User: The target is FliT, a flagellar protein from Bacillaceae, and the binder is an antibody Fv.

Target sequence: MGVVHDVWVVTKQLLEATALPWPAEERETWLSQVDELLRRRERLLHKLRPPYSEEEQRLGREIVAWNQEIEARLRQVRDEIRDDLRMAGAKRQANAHYVHPYEQPLSFDGMFYDKRR

Starting design: VH: EVQLVQSGAEVKKPGESLKISCKGSGYDFHVHSIAWVRQMPGKGLEWMGMINIARSPTRYSPSFQGQVTISADKSITTAYLQWSSLKASDTAMYYCARRETLLGNAFDYWGQGTLVTVSS VL: DIVMTQTPLSSPVTLGQPASISCRSSQSLVDSKGNTYLSWLQQRPGQPPRLLIYKGSNRASGVPDRFSGSGAGTDFTLKISRVEAEDVGVYYCMQTLELPPTFGGGTKVEIK

The predicted pose of the binder on its target:
Amino acid sequence: MGVVHDVWVVTKQLLEATALPWPAEERETWLSQVDELLRRRERLLHKLRPPYSEEEQRLGREIVAWNQEIEARLRQVRDEIRDDLRMAGAKRQANAHYVHPYEQPLSFDGMFYDKRR
Amino acid sequence: EVQLVQSGAEVKKPGESLKISCKGSGYDFHVHSIAWVRQMPGKGLEWMGMINIARSPTRYSPSFQGQVTISADKSITTAYLQWSSLKASDTAMYYCARRETLLGNAFDYWGQGTLVTVSS
Amino acid sequence: DIVMTQTPLSSPVTLGQPASISCRSSQSLVDSKGNTYLSWLQQRPGQPPRLLIYKGSNRASGVPDRFSGSGAGTDFTLKISRVEAEDVGVYYCMQTLELPPTFGGGTKVEIK
Repeated sequence: MGVVHDVWVVTKQLLEATALPWPAEERETWLSQVDELLRRRERLLHKLRPPYSEEEQRLGREIVAWNQEIEARLRQVRDEIRDDLRMAGAKRQANAHYVHPYEQPLSFDGMFYDKRR
Repeated sequence: EVQLVQSGAEVKKPGESLKISCKGSGYDFHVHSIAWVRQMPGKGLEWMGMINIARSPTRYSPSFQGQVTISADKSITTAYLQWSSLKASDTAMYYCARRETLLGNAFDYWGQGTLVTVSS
Repeated sequence: DIVMTQTPLSSPVTLGQPASISCRSSQSLVDSKGNTYLSWLQQRPGQPPRLLIYKGSNRASGVPDRFSGSGAGTDFTLKISRVEAEDVGVYYCMQTLELPPTFGGGTKVEIK
């Protein structure tokens, strides 16, 4: 299995990760995973060296075709993120003095309370 | 070729834990999602959830969220469905299926099924 | 959730005659690029489901050409041009456009 096959695998993983429907919840976690796959693929692409066998050329044609779909999906995702940031920015602006960074312990503790503890 | 082989039938009592398996072979396990589908006796099909091997988190049907845990072990190309405490109403046939995004997210290969019987 | 409604619930048919199964979704199953997220499954007695049709009209590998899928939007049809004994079982439509994926209630095809 060569580097071309490794690129094929990660490209197919990107197709799976970006397939509809996109998560409405935990979007940041999802996008982080897509970004990790993109970075992994970029590292693999730097290792590609011609000439390529017939099998590698066949895989390459699939990679190119799938990447066109992935790029189209990612543009739509970026548009949705931009729209969501405008909505979040408007809400934060309206509630700026009310919202602050999260720092919790108090838990309850309840669970932690037993170590009092 | 492509096969999904599930673990054998189980007979359990309410309150017991259970973990059933689905081993994929004949394809690159890492490029597909695996779904779990329940079929209660004499009933239709219900999607329980799905694990995307290349990404997290696992996705669950609202009806099954918190009721089961779906996981995978990539090193042995195996997906799992797990209960911490079985109920009699969990008596059903459970299938795993492979999702293929190139076929419109269709489930193109199915395991043979694992019959789970829960009775006191 | 997208509701999938199948009719009829039961389709007794004479060997060699056609059968037709209808599936209706509560919303369009076509995305903005024209892809259809509707598949048909066959479940023979005592067996797991098997993919017959994907993307509304494409036969899966190994599926005989007497099976055909048609329709668009919200209304879909599975046809069996000449029913054979091995076609007995329950047929399900399934949408994969949104989570959770959902199934029709099933149509039992049987020989009368």

Where do they meet?

Reply: The site covers helical FliT residues, including K12, Q13, E16, W30 and E69, and a loop carrying L20, P21 and P23. All complexes here are computed models, so every outcome is a prediction rather than a measurement. Numbering runs sequentially along each chain, and residues without a chain label belong to FliT. Each trial is compared with the parent sequence, the best design so far.

User: What do heavy-chain H30→T and R55→I do?

Reply: The histidine, in CDR-H1, hydrogen-bonds to Q13 through its backbone. The arginine, in CDR-H2, bonds to the A17 backbone and rests against A17, W30 and Q33. Predicted affinity rises sharply, and this becomes the parent sequence. Threonine hydrogen-bonds to Q13, while isoleucine meets A17 and Q33. A compact nonpolar residue may suit that patch, but neither replacement can be credited alone.

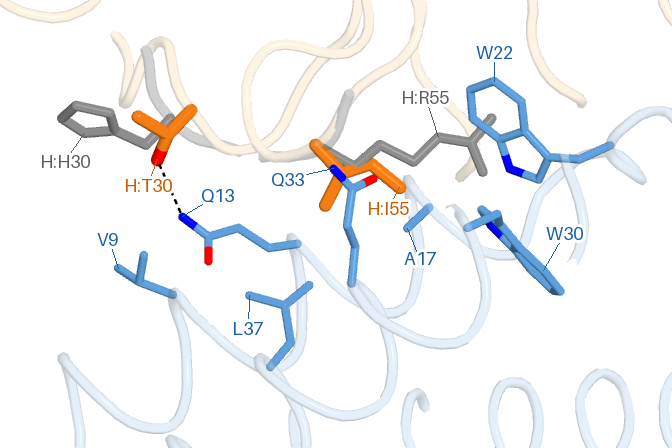
Heavy-chain H30→T and R55→I near Q13, A17, W30 and Q33, with old side chains gray, new ones orange and target residues blue. Each close-up shows one of several predicted models, with close polar atoms joined by dashes; the text follows the consensus of the predictions, so the two can differ.

User: What about light-chain K33→H and L99→M?

Reply: The CDR-L1 lysine forms a salt bridge with E69, and the CDR-L3 leucine has no stable partner. The modelled interaction is about as strong as before, so neither replacement stays. Histidine loses the bridge, while methionine reaches P21. These effects may be small or may cancel.

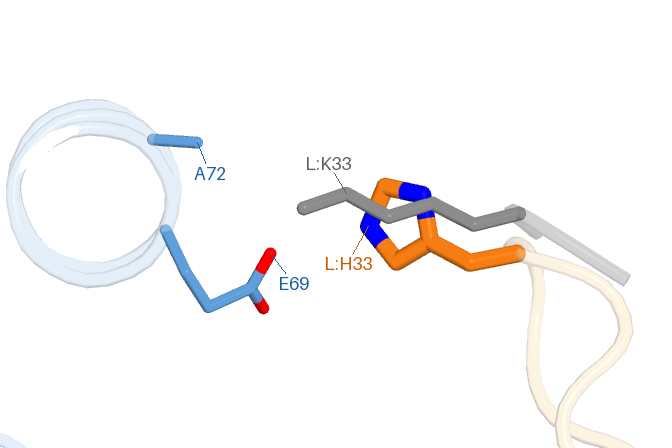
Light-chain K33→H beside E69 and A72.

User: And heavy-chain E100→S?

Reply: This CDR-H3 glutamate pairs with K12. Predicted affinity falls steeply, and the glutamate stays. Serine makes no lasting contact, and heavy-chain V31 and L102 also lose contacts with K12. The cost may reflect this wider loosening more than the missing charge alone.

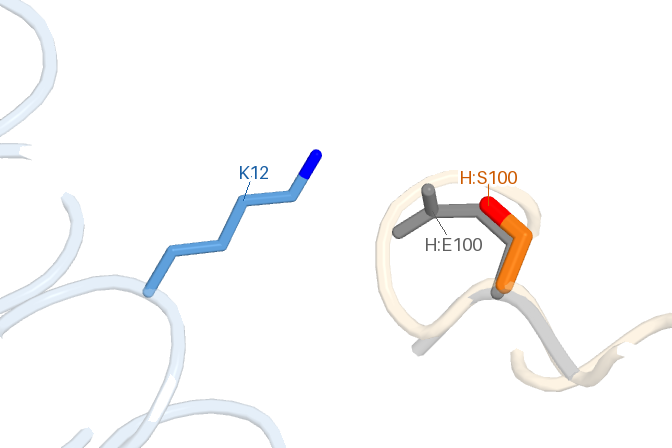
Heavy-chain E100→S beside K12.

User: How do heavy-chain S33→V and light-chain K33→Q fare?

Reply: The CDR-H1 serine hydrogen-bonds to E16 through both backbone and side chain, and the lysine bridges to E69. The modelled interaction gets much weaker, so both replacements are dropped. The variant cannot be placed reliably, leaving its contacts unknown. Valine lacks a hydroxyl and might crowd E16, but this trial does not isolate it.

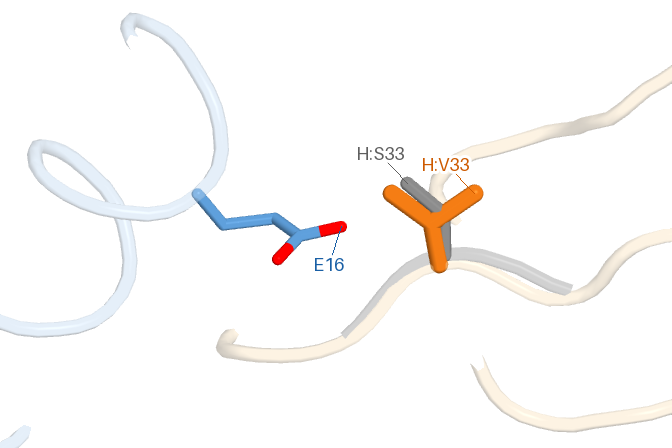
Heavy-chain S33→V near E16, with the variant superimposed on the parent's pose.

User: What happens with light-chain K33→R and E98→Y?

Reply: The lysine pairs with E69, while the CDR-L3 glutamate has no consistent contact. Predicted affinity rises, and both replacements enter the parent sequence. Arginine keeps the salt bridge and lies against A72 and Q76, and tyrosine grazes P21. Either the added packing or the removal of negative charge near an acidic target could help.

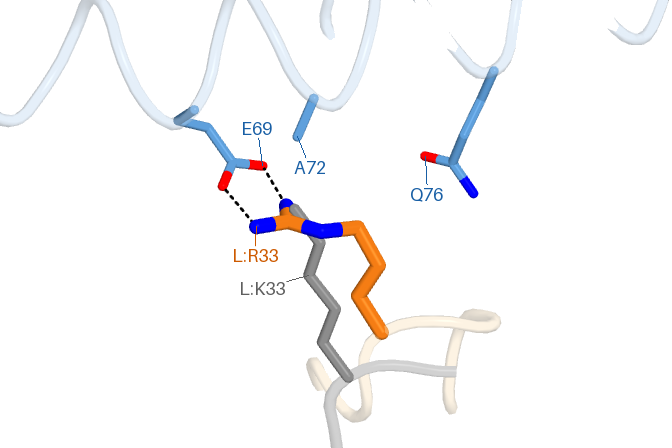
Light-chain K33→R with E69, A72 and Q76.

User: And light-chain L97→D?

Reply: This CDR-L3 leucine sits against L20. There is a large fall in predicted affinity, so leucine remains. Aspartate only brushes P21, and heavy-chain S33 loses its hydrogen bonds to E16. A charge probably suits this nonpolar spot poorly and unsettles the neighbouring polar contacts.

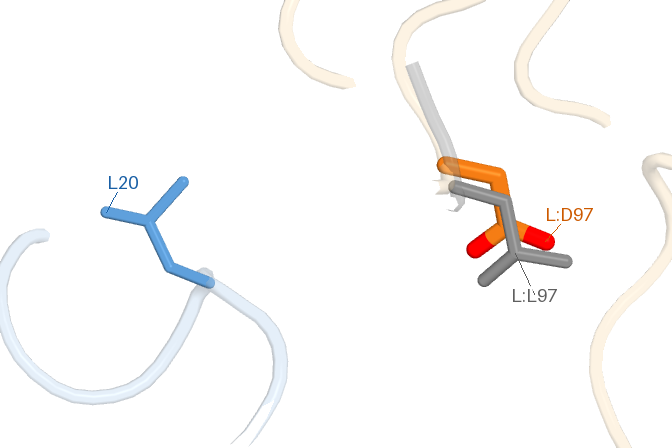
Light-chain L97→D beside L20.

User: What does heavy-chain A54→F do?

Reply: The alanine, in CDR-H2, touches Q13. Predicted affinity holds level, and the parent sequence is unchanged. Phenylalanine reaches L37 as well as Q13, while heavy-chain T101 loses a hydrogen bond to R73. There seems to be room for a ring, but no net reward.

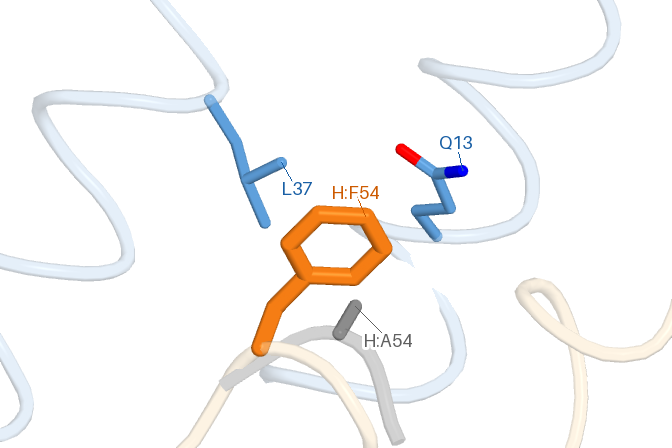
Heavy-chain A54→F with Q13 and L37.

User: How about heavy-chain T30→V?

Reply: The threonine hydrogen-bonds to Q13. The modelled interaction hardly changes, so threonine stays. Valine bonds to Q13 through its backbone, suggesting that the hydroxyl is dispensable.

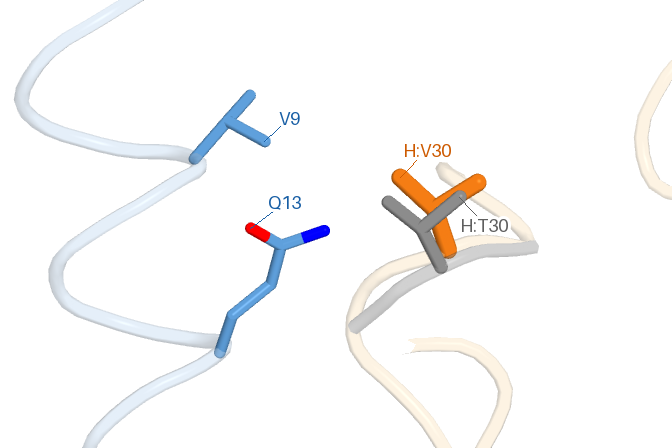
Heavy-chain T30→V near V9 and Q13.

User: And heavy-chain P57→F?

Reply: This CDR-H2 proline only skims P23, E26 and Q33. The modelled interaction gets stronger, and the replacement joins the parent sequence. Phenylalanine settles against P23, E26 and W30. Its ring probably covers surface that proline cannot reach, outweighing contacts lost elsewhere with A17, Q33 and R73.

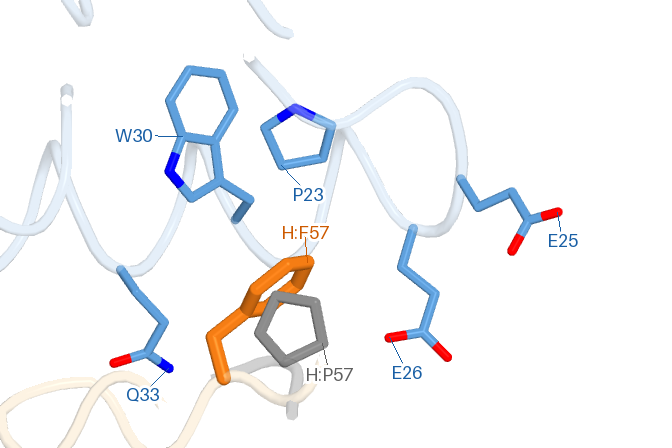
Heavy-chain P57→F among P23, E26, W30 and Q33.

User: What comes of light-chain R33→K?

Reply: The arginine bridges to E69 and leans on E69 and A72. Predicted affinity is essentially unchanged, and arginine is retained. Lysine keeps just the salt bridge. This suggests that the earlier paired gain owes more to light-chain E98→Y than to arginine's packing.

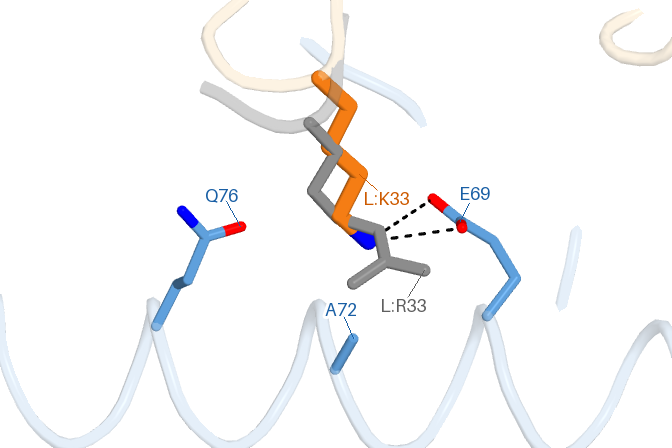
Light-chain R33→K with E69, A72 and Q76.

User: What about heavy-chain E100→T with light-chain S32→R?

Reply: The glutamate pairs with K12, and the CDR-L1 serine hydrogen-bonds to Q76. The modelled interaction stays comparable, so neither replacement is adopted. Threonine just grazes E16 and arginine Q76, while heavy-chain T101 gains hydrogen bonds to E16 and R73. Those bonds may compensate, or threonine may support the loop better than serine does at that position. The K12 salt bridge appears replaceable in this combination.

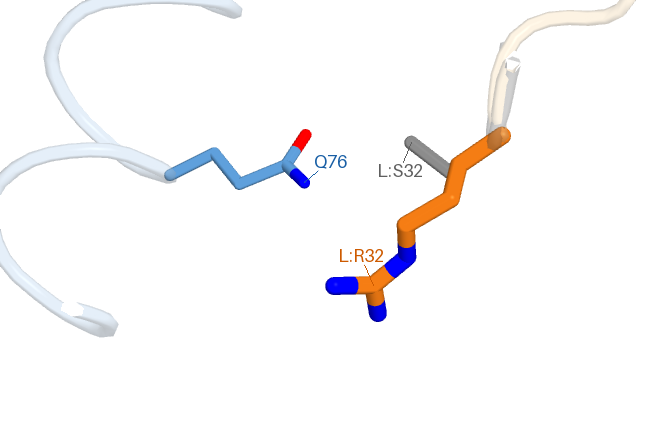
Light-chain S32→R beside Q76.

User: And heavy-chain L102→W with light-chain Y98→L?

Reply: The CDR-H3 leucine nestles against K12, L15 and W66, and the tyrosine brushes P21. Predicted affinity barely moves, leaving the parent sequence as it is. Tryptophan contacts L15, A65, W66 and E69, and the new leucine still only skims P21. Light-chain Y37 takes over from light-chain L97 against L20, so contacts seem to be traded without net benefit.

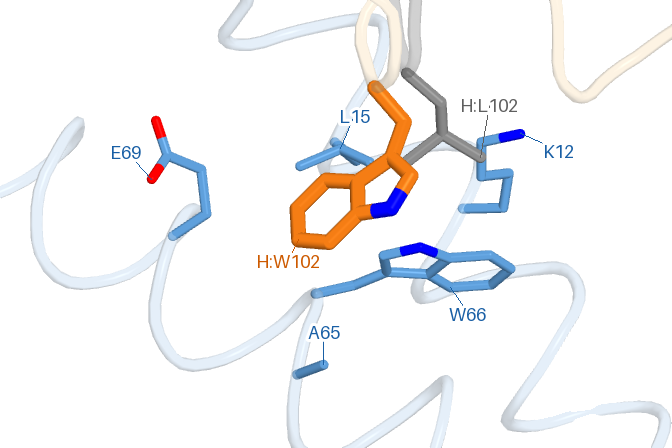
Heavy-chain L102→W among K12, L15, A65, W66 and E69.

User: How does heavy-chain D28→W fare?

Reply: This CDR-H1 aspartate scarcely reaches V9. The modelled interaction is much the same, and aspartate stays. Tryptophan rests on FliT H5, perhaps too peripheral a contact to matter.

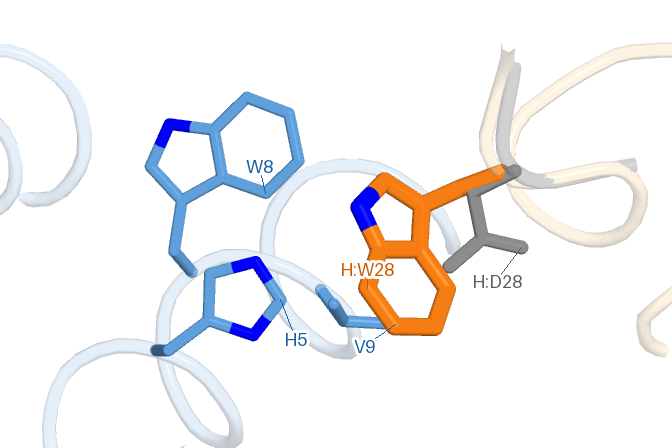
Heavy-chain D28→W near FliT H5, W8 and V9.

User: What do heavy-chain R99→W and light-chain Y37→N do?

Reply: The CDR-H3 arginine forms a salt bridge with E16 and hydrogen-bonds to its backbone. The CDR-L1 tyrosine lightly touches L20. Predicted affinity falls, and both replacements are discarded. Tryptophan lies against L20, and asparagine finds no stable partner. Hydrogen bonds from heavy-chain S33 to E16 and heavy-chain N105 to L20 also disappear. Disrupted bonding around E16 is a plausible cause, though the light-chain replacement may contribute.

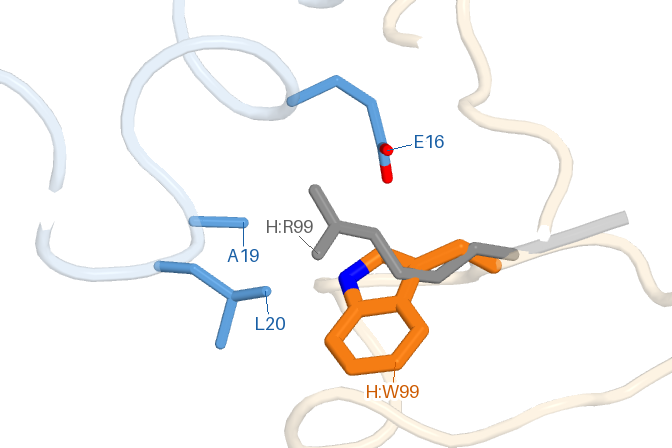
Heavy-chain R99→W with E16, A19 and L20.

User: And light-chain R33→N?

Reply: The arginine pairs with E69 and touches A72. No clear shift appears in predicted affinity, so arginine remains. Asparagine gives up the bridge and merely brushes Q76, suggesting that pairing with E69 adds little.

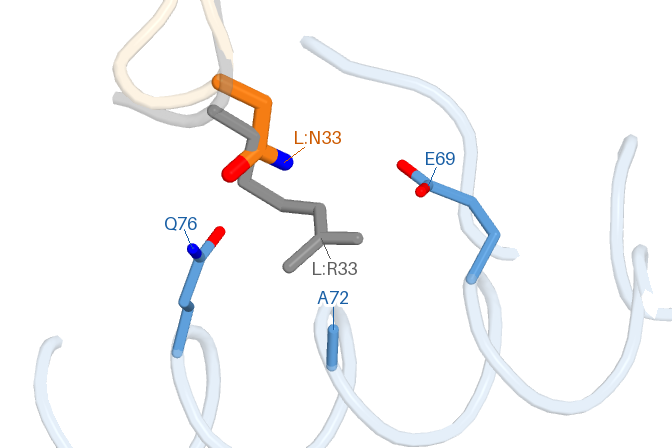
Light-chain R33→N with E69, A72 and Q76.

User: Which design ranks highest overall?

Reply: It carries heavy-chain H30→T, R55→I and P57→F with light-chain K33→R and E98→Y. Its predicted affinity is far above the starting design's, and its interface is modelled with confidence.

Final design: VH: EVQLVQSGAEVKKPGESLKISCKGSGYDFTVHSIAWVRQMPGKGLEWMGMINIAISFTRYSPSFQGQVTISADKSITTAYLQWSSLKASDTAMYYCARRETLLGNAFDYWGQGTLVTVSS VL: DIVMTQTPLSSPVTLGQPASISCRSSQSLVDSRGNTYLSWLQQRPGQPPRLLIYKGSNRASGVPDRFSGSGAGTDFTLKISRVEAEDVGVYYCMQTLYLPPTFGGGTKVEIK

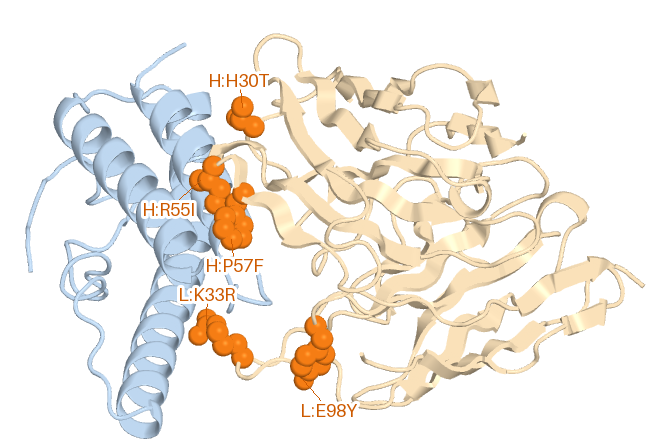
The whole final complex, with FliT pale blue, the binder pale orange and side chains that differ from the start as orange spheres.

User: What does this target want from a binder?

Reply: The predictions favor polar partners for E16, namely a small hydroxyl residue at heavy-chain 33 and arginine at heavy-chain 99, although both are tested only in paired replacements. Around them, they favor nonpolar packing, with leucine at light-chain 97 against L20 and an aromatic ring at heavy-chain 57 against P23 and W30. Threonine or valine at heavy-chain 30 does well alongside isoleucine at heavy-chain 55. Heavy-chain 102 covers L15 and W66 with either leucine or tryptophan, and an uncharged residue may be preferable at light-chain 98.

Glutamate at heavy-chain 100 suits K12. Serine there is costly, although threonine is tolerated together with light-chain S32→R. Light-chain 33 is permissive, and extra bulk at heavy-chain 28 or 54 brings no predicted gain. The models argue most against putting an acid beside L20, shrinking heavy-chain 100 to serine, or giving E16 nonpolar neighbours in place of its hydrogen-bonding partners.